Q: The target is tRNA-specific adenosine deaminase: MPYSLEEQTYFMQEALKEAEKSLQKAEIPIGCVIVKDGEIIGRGHNAREESNQAIMHAEMMAINEANAHEGNWRLLDTTLFVTIEPCVMCSGAIGLARIPHVIYGASNQKFGGVDSLYQILTDERLNHRVQVERGLLAADCANIMQTFFRQGRERKKIAKHLIKEQSDPFD

The starting minibinder is: QNMSEEEYERIYRELEEGLERIRNGEATDEEVDELFSTALYFYEQVDKDDDAAFDLLADVFDAIEAFR

A: All structures and binding changes discussed here are computed predictions, not measurements.

Q: What do E34A, F54I and E65R do to the starting binder?

A: Predicted binding is greatly reduced. Originally, binder F54 rests against target F149, G152, R153 and K156, E65 meets target N143 and Q146, and E34 grazes target Q109. The variant cannot be placed reliably, so its contacts offer no explanation.

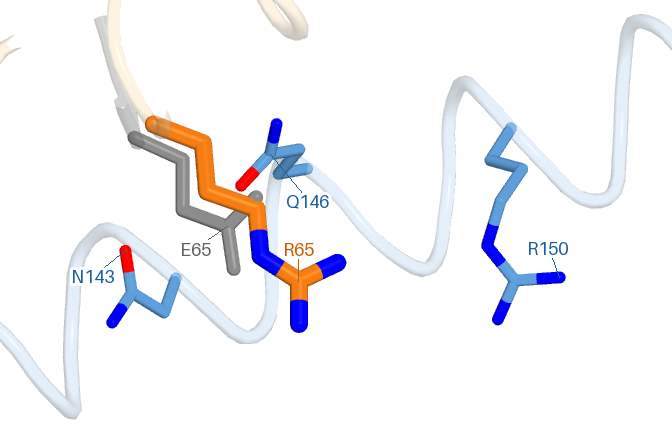
E65R beside target N143, Q146 and R150, with the old side chain gray, the new one orange and target residues blue. These views use one predicted model apiece and draw its polar contacts as dashes; the description keeps to bonds found in a majority of the models.

Q: What about E34V with F54I?

A: This variant falls far behind the start in the prediction. Position 34 still grazes target Q109, but isoleucine at 54 only brushes target G152 and R153. Losing the ring's broad contact is the likely cause, though the pair doesn't isolate it.

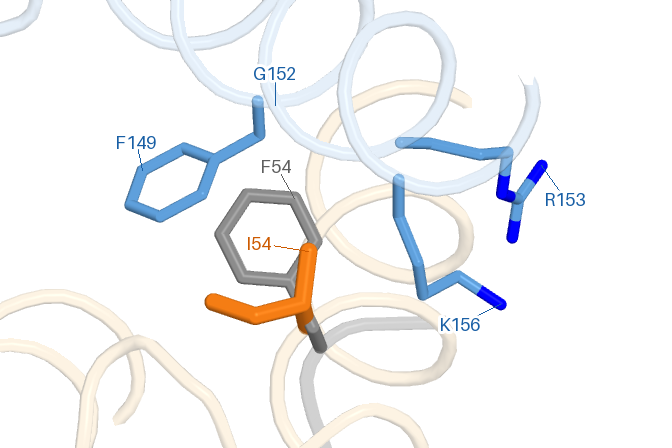
F54I with target F149, G152, R153 and K156.

Q: And L57I with E65V, both in helix 3?

A: Predicted binding is improved, making this the template for further substitutions. Position 57 keeps target F149, and 65 keeps target N143 and Q146. Binder L40 and E44 gain target I28, and T38 gains target K110, so the branched side chains may subtly reseat the binder.

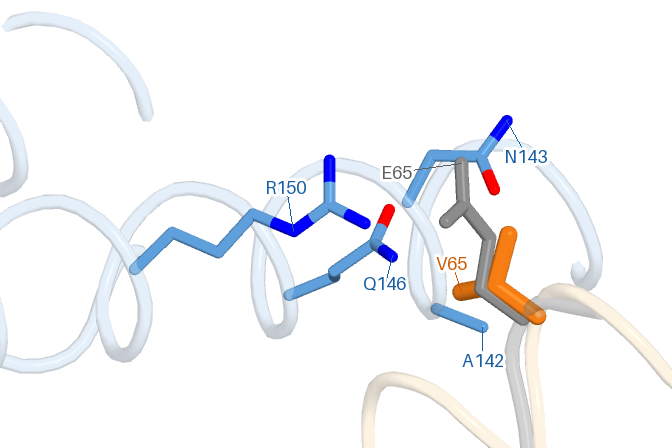
E65V with target A142, N143, Q146 and R150.

Q: How do E34D, F36I and A58G fare?

A: They underperform the template in silico. Binder F36, in helix 2, lies against target A106, A142 and M145, whereas isoleucine merely skims target S107. Positions 34 and 58 keep their contacts. Lost hydrophobic packing is plausible, although glycine could also loosen helix 3.

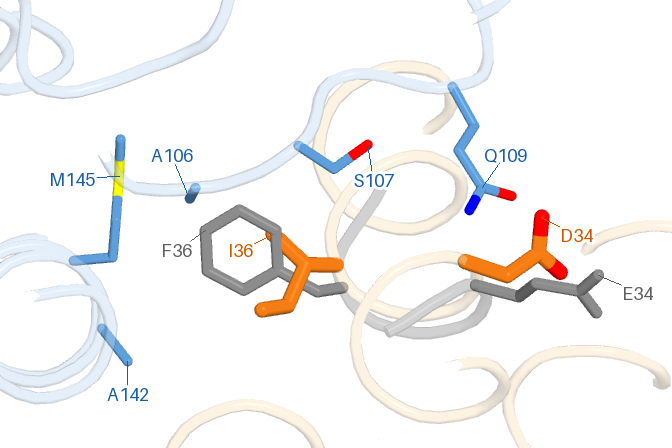
F36I and E34D with target A106, S107, Q109, A142 and M145.

Q: What happens with F36P, E44A and I57H?

A: The variant is predicted to bind far worse, and has no dependable placement. It removes the binder's F36 ring and E44's salt bridge to target R48, and puts a polar residue where I57 meets target F149. Proline may also distort helix 2.

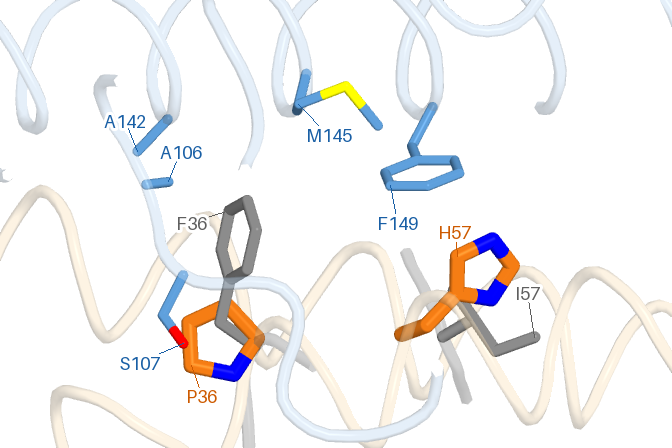
F36P and I57H with target A106, S107, A142, M145 and F149.

Q: And F54D with V65L?

A: Predicted binding drops sharply, again without a trustworthy bound arrangement. A short, charged aspartate seems a poor replacement for a ring lying against target F149, but the larger leucine near target N143 and Q146 may contribute.

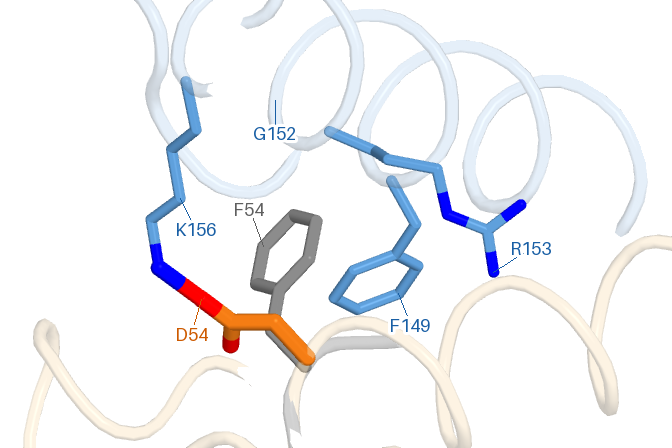
F54D with target F149, G152, R153 and K156.

Q: What about F61L with V65H?

A: They come out far behind in the prediction. Leucine retains target M145, Q146 and F149, and histidine adds a hydrogen bond to target N143. However, helix 2 loses contact with target I28 and A106, suggesting a disturbed fit across the interface.

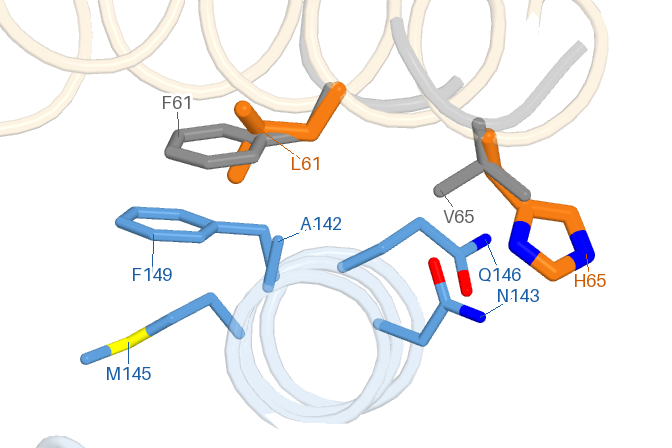
F61L and V65H with target A142, N143, M145, Q146 and F149.

Q: What does R68Q do alone?

A: It is predicted to bind better and joins the template. Arginine at the binder's C-terminus only brushes target A138 and A142. Glutamine settles against target A139 and hydrogen-bonds to N143, while binder V65 gains target A142. The shorter, neutral amide apparently suits this edge.

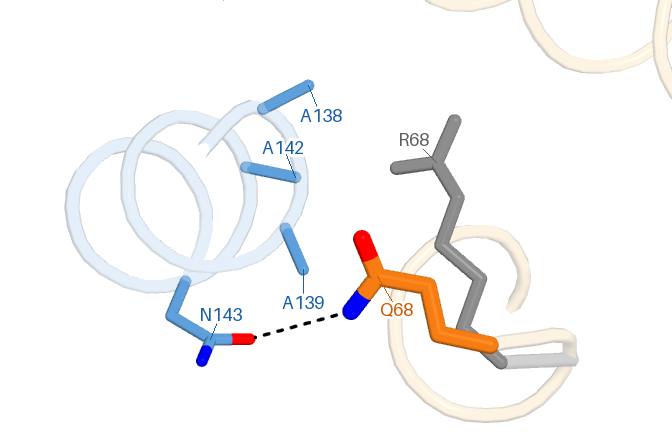
R68Q with target A138, A139, A142 and N143.

Q: And T38E, V65E and Q68V?

A: They underperform badly in silico. Binder E38 forms a salt bridge with target K110, but position 65 loses target A142, and valine at 68, whose side chain cannot hydrogen-bond, makes no lasting contact. Those losses may outweigh the new charge pair.

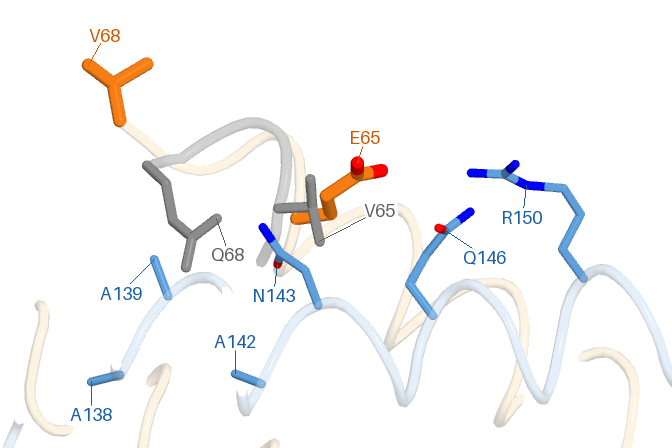
V65E and Q68V with target A138, A139, A142, N143, Q146 and R150.

Q: How does F54W do?

A: Predicted binding is reduced. Tryptophan reaches target F148 but gives up R153, and binder L40 and E44 lose target I28. The larger ring probably shifts the surrounding packing.

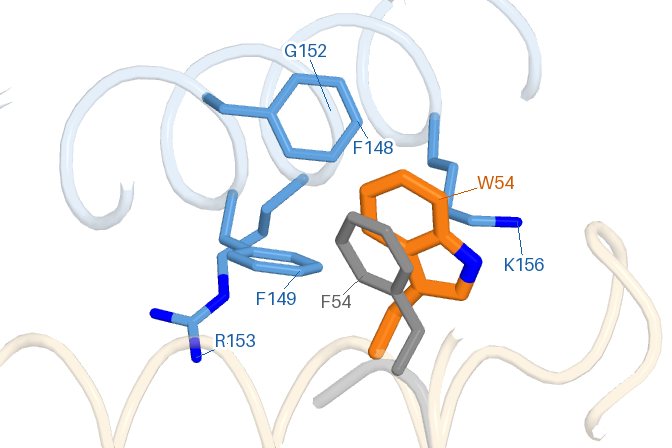
F54W with target F148, F149, G152, R153 and K156.

Q: What about E30H, I64L and Q68M?

A: The prediction puts them far behind. Position 30 still grazes target Q109, and 64 loses a faint contact with target A142. Methionine touches target A139 and A142 but lacks glutamine's hydrogen bond to N143, which may explain part of the drop.

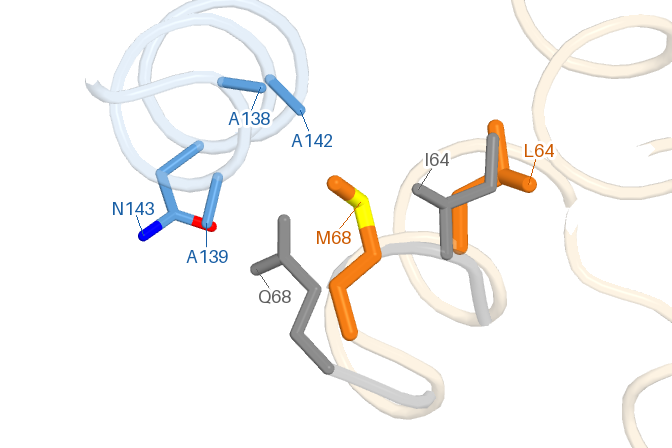
Q68M and I64L with target A138, A139, A142 and N143.

Q: And F54I by itself?

A: Predicted binding is greatly reduced. Isoleucine keeps target K156 but loses F149, G152 and R153. This isolates position 54, where a flat ring seems necessary to span the helix surface left open by the target's glycine.

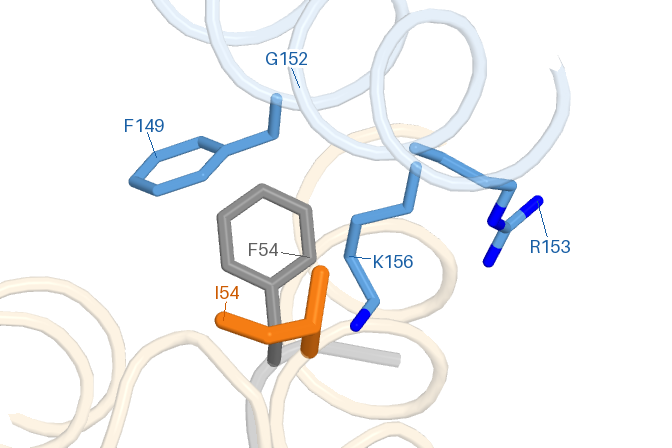
F54I with target F149, G152, R153 and K156.

Q: What does T38V change?

A: Predicted binding is essentially unchanged, and the template keeps threonine. The similarly sized valine touches target K110 more lightly, suggesting that neither the hydroxyl nor close packing there matters much.

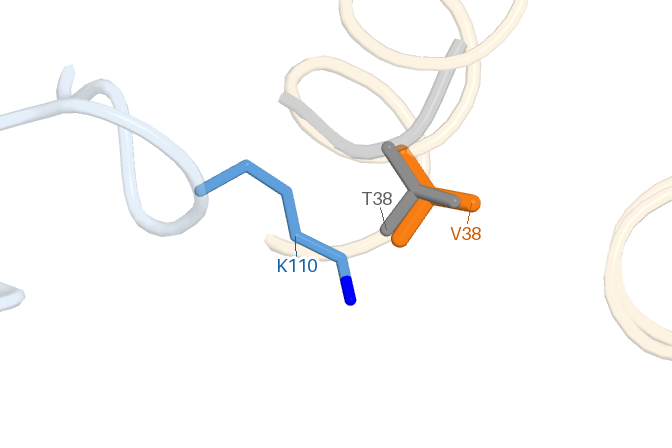
T38V with target K110.

Q: And Y43W?

A: It underperforms in silico. Both rings contact target I28, F148 and F149, but binder E44 loses I28. The extra bulk may displace that neighbor, though the contacts reveal little else.

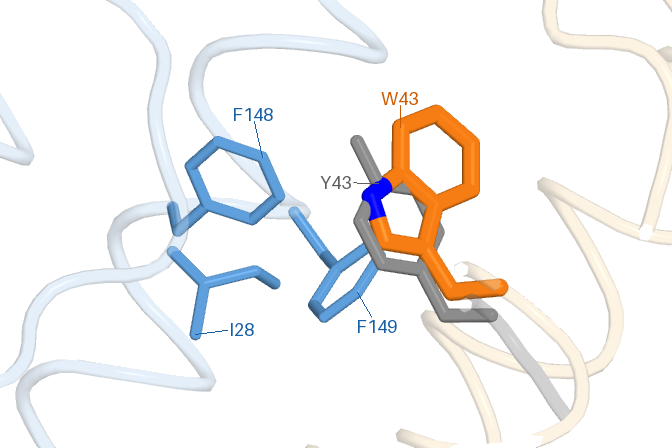
Y43W with target I28, F148 and F149.

Q: How about E44D, F61N and D62L?

A: This variant is predicted to bind far worse. Aspartate keeps the salt bridge to target R48 but loses I28, and asparagine loses target M145. Leucine forfeits D62's hydrogen bond to target Q146 and salt bridge to R150. Any of these could matter.

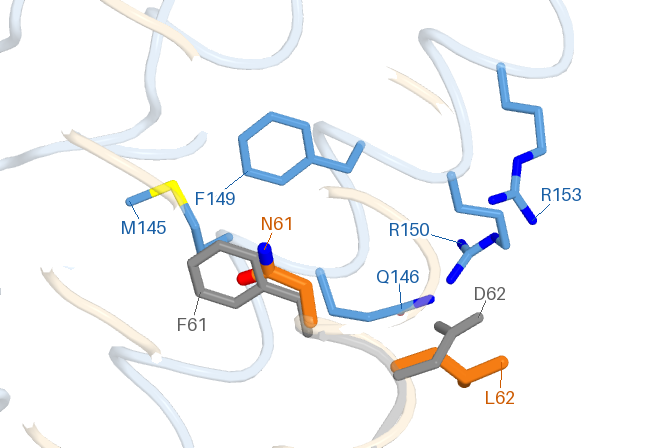
F61N and D62L with target M145, Q146, F149, R150 and R153.

Q: And L40S with F54L?

A: Predicted binding falls steeply. Binder L40 sits against target I28 and M145, while serine hardly reaches M145. Leucine at 54 only skims target K156. Both helices thus lose hydrophobic contact, and their shares cannot be separated.

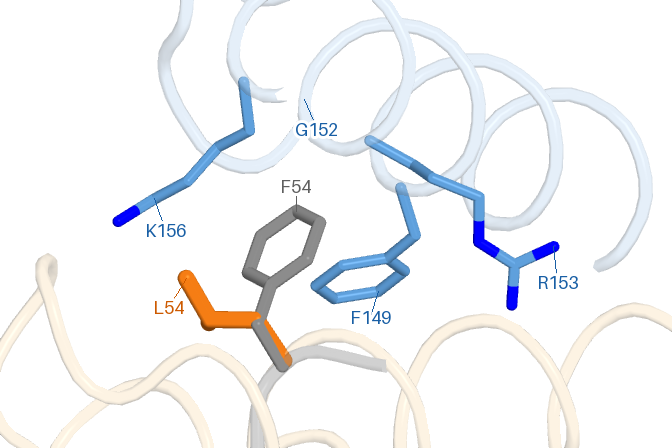
F54L with target F149, G152, R153 and K156.

Q: What do E34R, E44M and V46I do?

A: They come out ahead in the prediction, and all enter the template. Methionine gives up the salt bridge to target R48, keeps I28 and adds F111. Binder R34 only grazes target Q109, I46 has no stable contact, and S37 gains a hydrogen bond to target S107's backbone. Nonpolar packing at 44 is a plausible reason, but no variant isolates it.

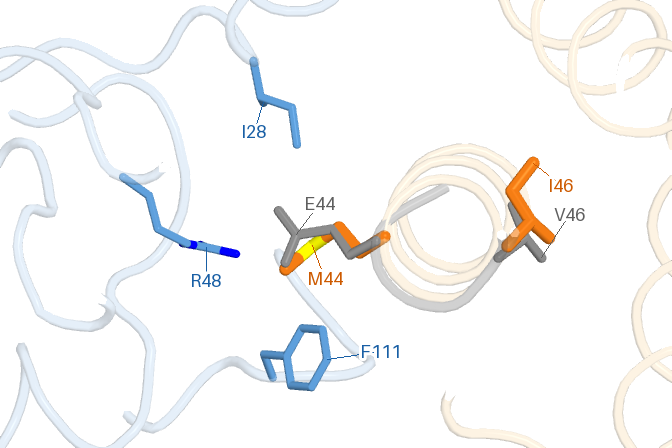
E44M and V46I with target I28, R48 and F111.

Q: And T38R?

A: It is predicted to bind worse. Threonine rests on target K110, whereas arginine just brushes target F111. Binder Y41 loses K110, M44 loses F111, and S37 loses its bond to target S107. A long, positive side chain beside the target's lysine may unsettle these loop contacts.

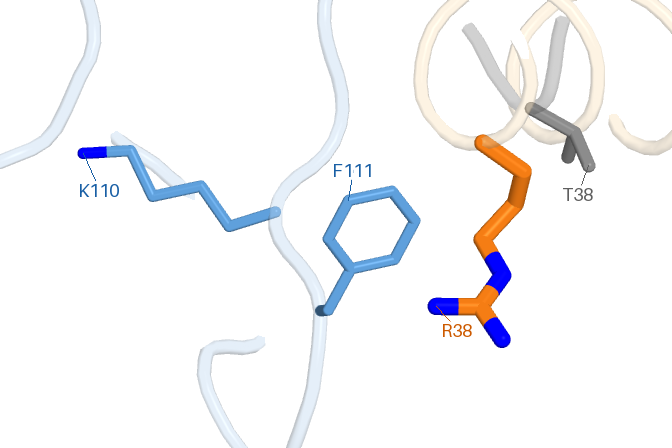
T38R with target K110 and F111.

Q: Which design is best overall?

A: The template carrying E34R, E44M, V46I, L57I, E65V and R68Q, which is predicted to bind far better than the start: QNMSEEEYERIYRELEEGLERIRNGEATDEEVDRLFSTALYFYMQIDKDDDAAFDLIADVFDAIVAFQ

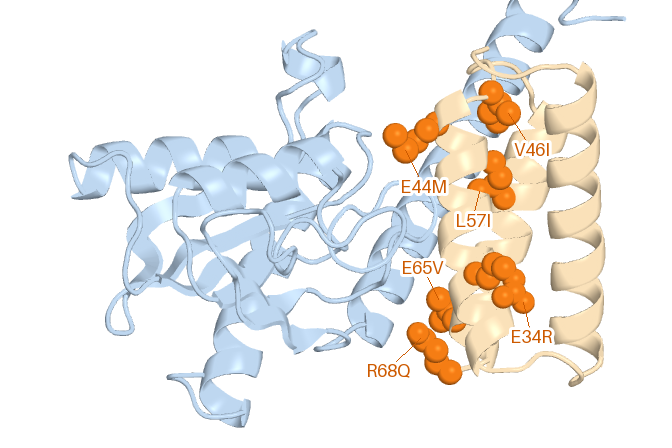
The final complex, with the target pale blue, the binder pale orange and side chains that differ from the start as orange spheres.

Q: What does this target want from a binder?

A: The predictions favor a closely fitted hydrophobic center. The clearest preference is phenylalanine at binder 54, across target F149, G152, R153 and K156, where both isoleucine and tryptophan fall behind. Tyrosine is likewise favored over tryptophan at 43. Binder F36, L40 and F61 surround target M145 and appear worth keeping, though that evidence comes from combined substitutions, as does the support for M44, I57 and V65.

At the rim, the predictions favor glutamine at binder 68, hydrogen-bonding to target N143. The best model also retains binder S37 against the target's loop backbone, and D51, D55, D59 and D62 facing the target's basic R150, R153, K156 and K160. Avoid shrinking the central aromatics, making the hydrophobic face polar, or placing arginine at binder 38.